Binder mutations against Cytoplasmic protein-related

The target is Cytoplasmic protein-related, or possibly one domain of it.

Target sequence: MSDLISSFLNKKNLIAIIGASNNQSKYGYIVLKDLITAGFENLIPINLNEKEILGKKAYQSLRNFHETEKKDIDVVITIVPPKITEKVVKECHEMNVKKIWMQPGSENQTAIDFCKENGIDCIHDLCIMIKRKDFEPNSKKEKEN

Starting minibinder sequence: NEEIKKILQEILDKLSDAYITLEILQSEDMLKEMLGKEEYEKIAKDLKENAPIMKETKERIKKRMDILKELIAQ

All structures and binding outcomes here are computed predictions, and none comes from an assay.

1. Q: What does M34I+K69R do in the binder's second and third helices? A: The starting design, our first reference, has no reliable placement on the target, so neither residue has known partners. Predicted binding is reduced. The mutant's placement is also uncertain, leaving the loss unexplained, and the pair is dropped.

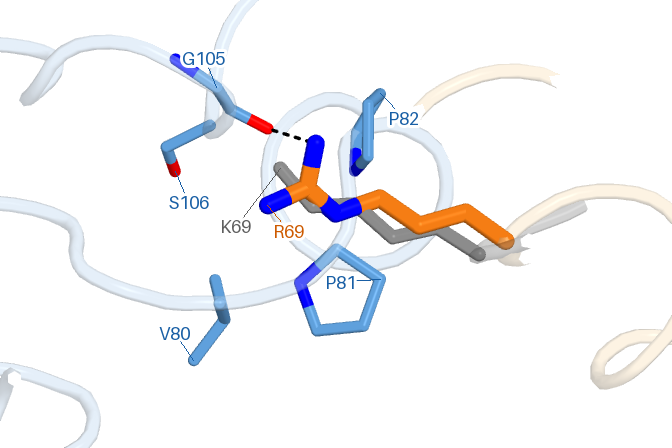
K69R near target V80, P81, P82, G105 and S106, with the old binder overlaid on the new pose, the old side chain gray, the new one orange and target residues blue. Each close-up shows one of several predicted models, with close polar atoms joined by dashes; some don't hold up in repeat predictions, and the text doesn't count them.

2. Q: What about K62T in the third helix? A: Binder K62 has no dependable contacts yet. The mutation is expected to hurt and is discarded. It removes a positive charge, but without a settled complex no cause can be assigned.

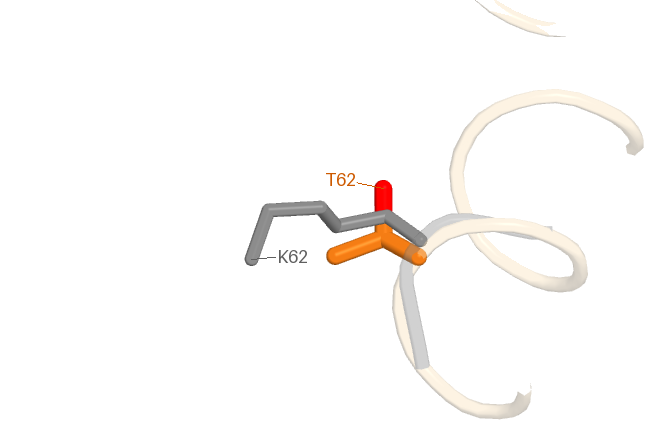
K62T, with the old binder overlaid on the new pose and no target residue near enough to draw.

3. Q: Does E33D, a shorter acid in the second helix, matter? A: The partners of binder E33 are likewise uncertain. Predicted binding is essentially unchanged. The binder still finds no definite position, and the reference stays.

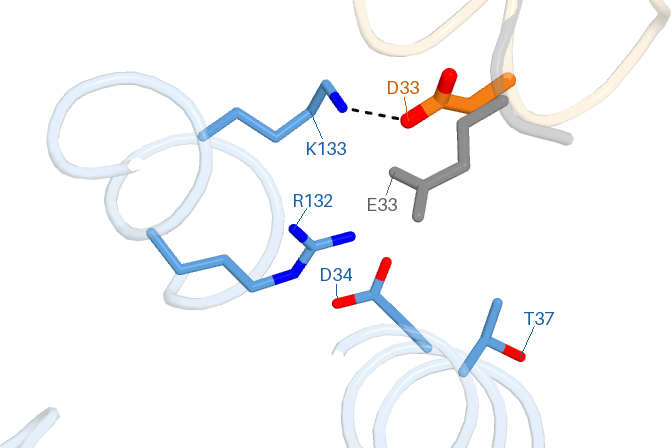
E33D beside target D34, T37, R132 and K133.

4. Q: How does K69R fare alone? A: Binder K69 still has no trustworthy contacts. Predicted binding is weaker. Arginine preserves the charge, but the complex remains too uncertain to explain the loss, and lysine stays.

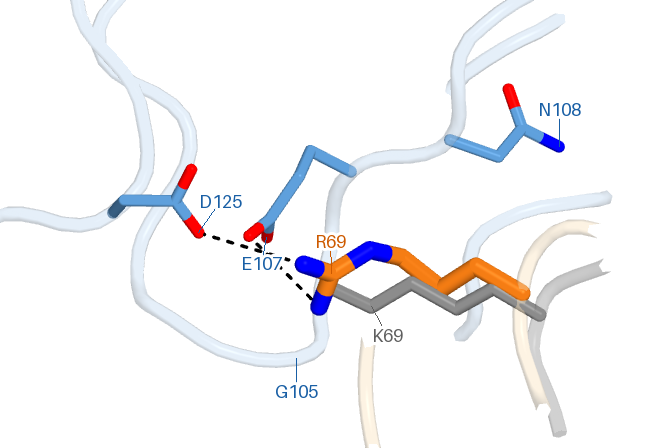
K69R near target G105, E107, N108 and D125.

5. Q: What follows from S27H, in the loop after the binder's first helix? A: The serine has no established partner. Predicted binding is greatly improved, and this becomes the reference. The binder now takes a well-defined position, with its H27 resting against target I130, K133 and D134 and hydrogen bonding to D134. The ring probably anchors the loop by combining a packing surface with a polar group, at a reach serine lacks.

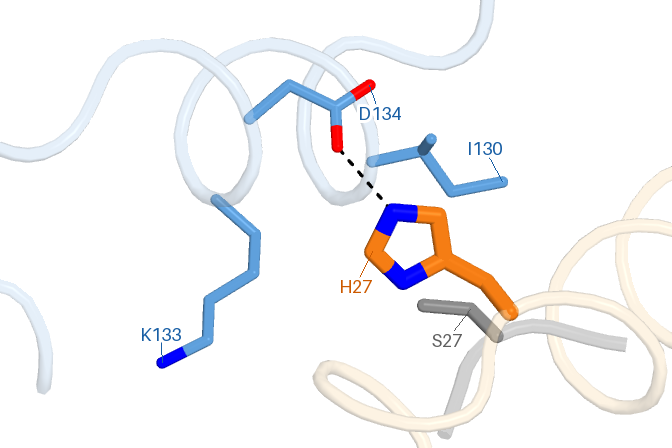
S27H with target I130, K133 and D134.

6. Q: What does T21D do in the first helix? A: Binder T21 hydrogen bonds to target Y27. The modelled interface deteriorates, so threonine stays. Aspartate keeps that bond, while binder H27 loses its packing against target D134 and binder K62 gains contact with target D125. The local contacts do not explain the loss.

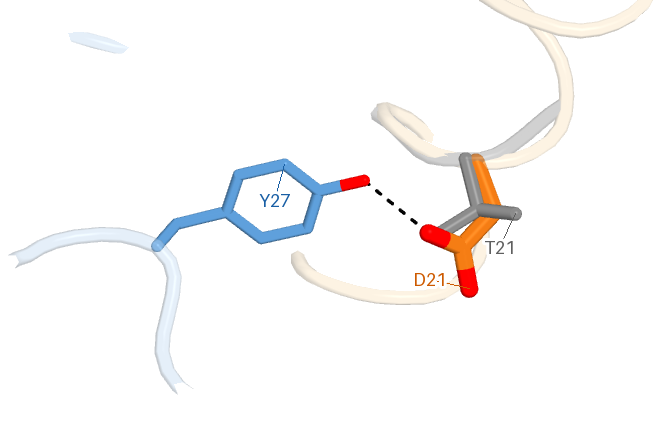
T21D beside target Y27.

7. Q: How does L12T+H27R turn out? A: Binder L12, in the first helix, lies against target P82, while binder H27 engages target I130, K133 and D134. The mutant is predicted to bind much more weakly and is dropped. T12 makes no lasting contact. R27 touches I130, hydrogen bonds to its backbone and forms a salt bridge with D134, but leaves K133. Elsewhere, binder D66 comes near the like-charged target E107. Lost nonpolar cover on P82 is a plausible cause, though the two mutations' effects cannot be separated.

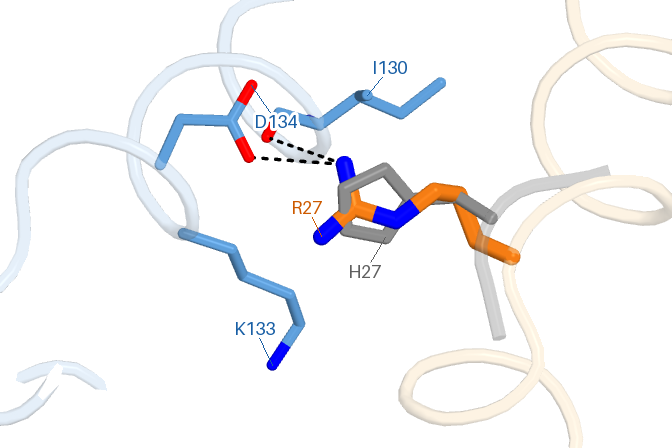
H27R with target I130, K133 and D134.

8. Q: What comes of I20L+M30L? A: Binder I20, in the first helix, touches target Y27 and P104, and binder M30, in the second, touches target K133. Predicted binding is stronger, and both mutations enter the reference. L20 adds target C127, L30 adds target M129 and I130, and binder I24 now meets M129 too. The leucines seem to fit this largely nonpolar surface more fully, although neither can be credited alone.

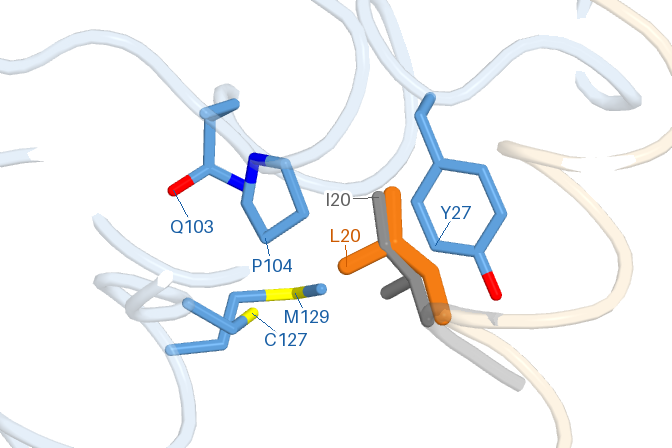
I20L among target Y27, Q103, P104, C127 and M129.

9. Q: What happens with the aromatic ring of L20F? A: Binder L20 sits against target Y27, P104 and C127. Predicted binding is sharply reduced, so leucine stays. F20 keeps those partners and adds target Q103, but binder E33 loses packing with target K133, and binder K69 with target G105 and E107. The bulky ring may shift the binder enough to loosen distant contacts.

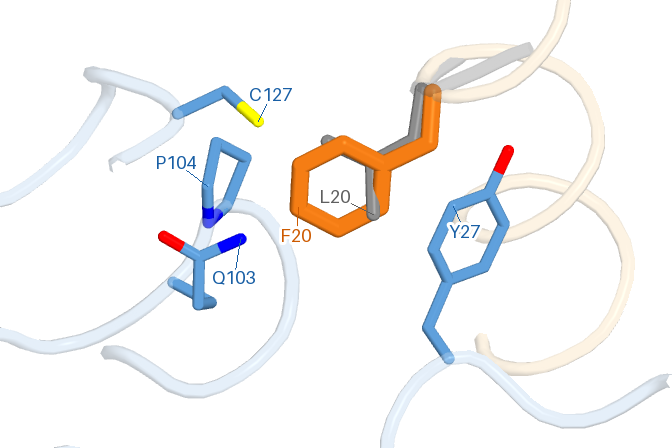
L20F among target Y27, Q103, P104 and C127.

10. Q: And L30N, an amide of similar size? A: Binder L30 nestles against target M129, I130 and K133. The modelled interface deteriorates severely, and the mutation is discarded. The binder no longer has a reliable placement. Since methionine and leucine both allow one, the likely problem is a polar group facing the greasy M129 and I130.

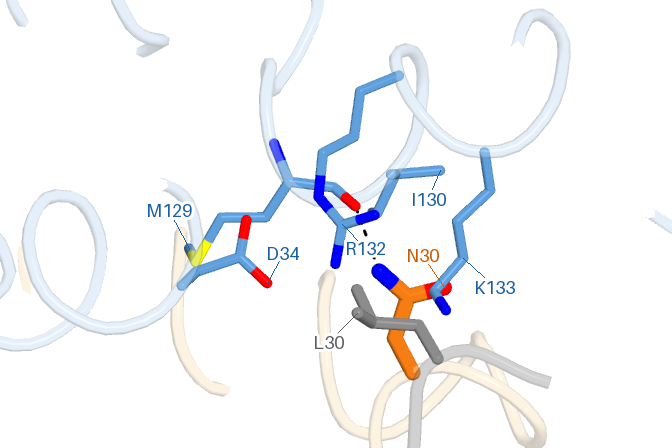
L30N near target D34, M129, I130, R132 and K133.

11. Q: What is the effect of T21W? A: Binder T21 hydrogen bonds with target Y27, including through the backbone. The mutation is expected to hurt and is not kept. W21 gives up those bonds to lean on target I30. Binder L20 also moves toward I30 and off target P104 and C127, while binder D17 loses Y27. The large indole probably displaces the helix from its seat.

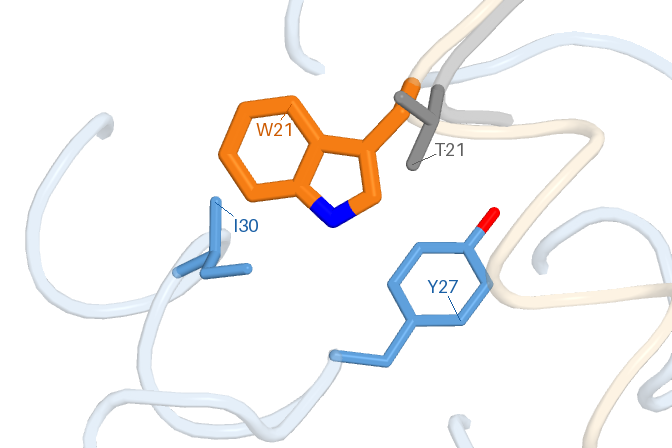
T21W with target Y27 and I30.

12. Q: What does S16T change in the first helix? A: Binder S16 only grazes target P104 and G105. This design is predicted to bind more tightly and becomes the reference. T16 rests on G105, although binder K69 loses that contact and binder E33 loses packing with target K133. The added methyl probably fills space beside the glycine, which has no side chain of its own.

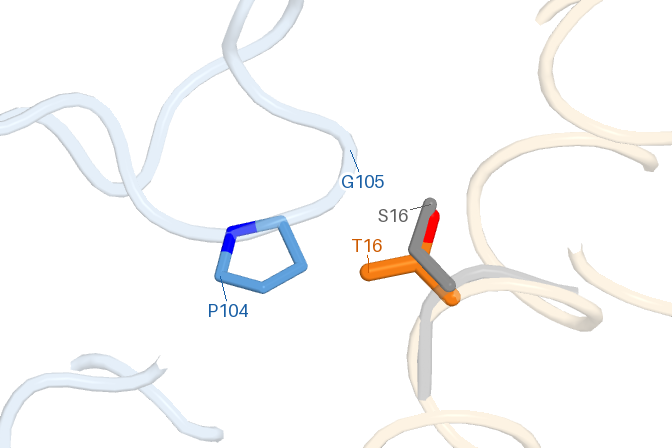
S16T beside target P104 and G105.

13. Q: How does T21D+K37E compare with the reference? A: Binder T21 bonds to target Y27, while binder K37, in the third helix, has no consistent partner. Predicted binding is about the same, and neither mutation is kept. D21 retains the hydrogen bonds and E37 stays free of the target. The cost of T21D in round 6 may therefore depend on the surrounding sequence.

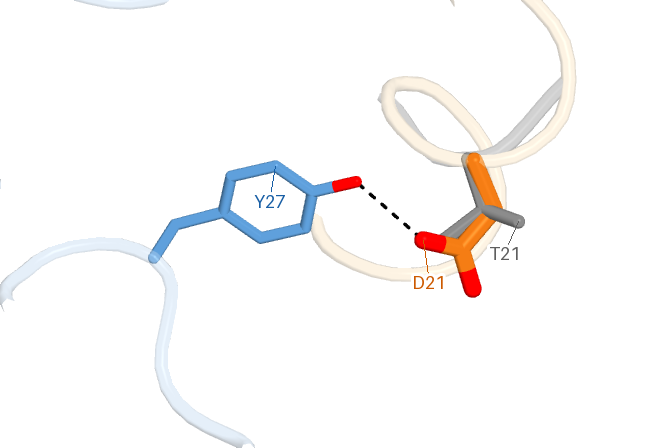
T21D next to target Y27.

14. Q: What about the two charge reversals of K37E+E49K? A: Neither of these third-helix binder residues regularly touches the target. Predicted binding is effectively unchanged, and the reference stands. The replacements also stay clear, and the net charge is preserved, which likely explains the indifference. Elsewhere, binder K69 regains target G105 and binder I24 loses target M129.

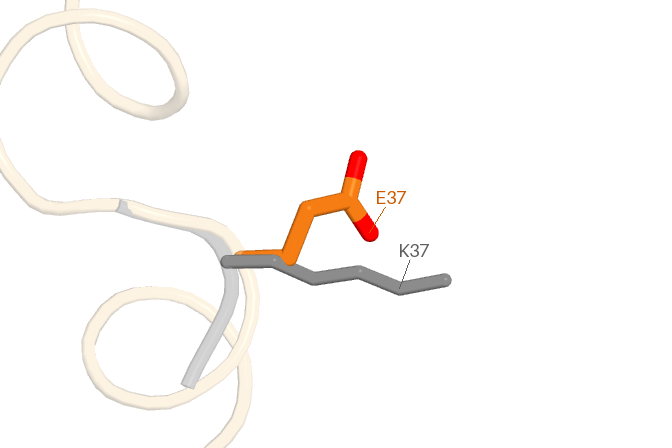
K37E, with no target residue near enough to draw.

15. Q: Does D66N, removing a negative charge from the third helix, make a difference? A: Binder D66 has no persistent target contact. Predicted binding holds about level, so the mutation is not adopted. N66 finds no partner either, suggesting this charge matters little here.

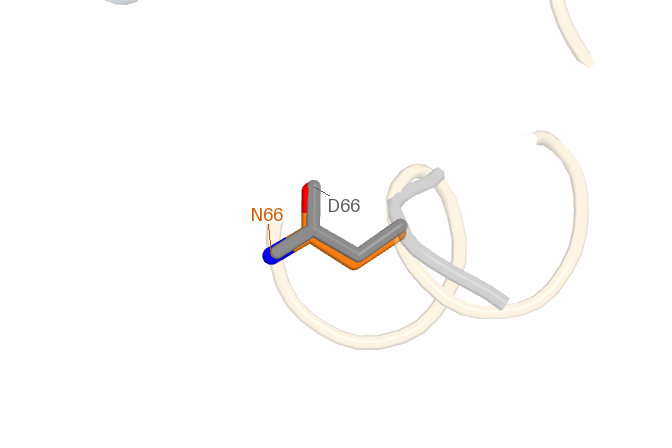
D66N, with no target residue within drawing range.

16. Q: What does K69R do in the present reference? A: Binder K69 lies against target P82 and forms a salt bridge with target E107. Predicted binding is far weaker, and lysine stays. R69 keeps the bridge but leaves P82. Binder Q9, L12 and Y19 lose target P81, P82 and P104 respectively, though binder T16 gains P104. The broader guanidinium group may unsettle the first helix's fit against these prolines, which would agree with the losses in rounds 1 and 4.

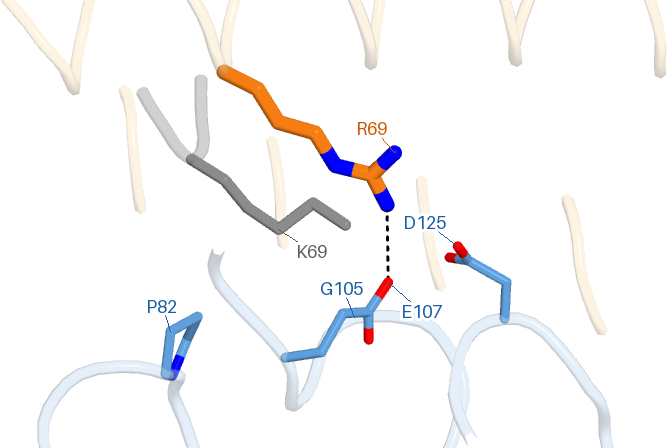
K69R with target P82, G105, E107 and D125.

The best design is the reference from round 12, carrying S16T+I20L+S27H+M30L. Its predicted binding is far stronger than the start's, and its modelled interface is well defined.

Final sequence: NEEIKKILQEILDKLTDAYLTLEILQHEDLLKEMLGKEEYEKIAKDLKENAPIMKETKERIKKRMDILKELIAQ

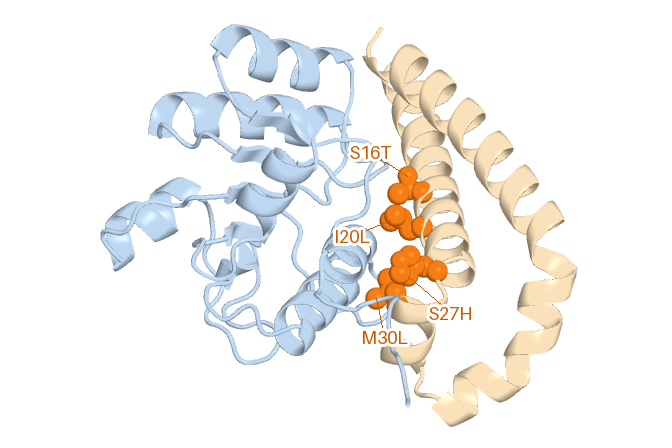
The whole final complex, with the target pale blue, the binder pale orange and side chains that differ from the start as orange spheres.

For this target, the predictions favor a nonpolar core of moderately sized side chains. Binder L20 covers target Y27, P104 and C127, and binder L30 covers target M129, I130 and K133. Along the first helix, binder L12 meets target P82 and binder T16 fits against target G105, with binder Q9, Y19, E23 and I24 extending the contact.

Around that core they favor histidine at binder position 27, to pack and hydrogen bond to target D134, and a small hydrogen-bonding residue at position 21, facing target Y27. Lysine is preferred at binder position 69, where it serves both target P82 and E107. Further modelled salt bridges join binder K62 to target D125, binder D29 to target K143, and binder E33 to target R132 and K133, though E33 also lies near the target's acidic D34 and E136.

The predictions argue against bulky aromatics at binder positions 20 and 21, a polar amide at 30, arginine at 69 and the combination L12T+H27R. The charge changes tried at binder positions 37, 49 and 66, which lack lasting target contact, are expected to make little difference.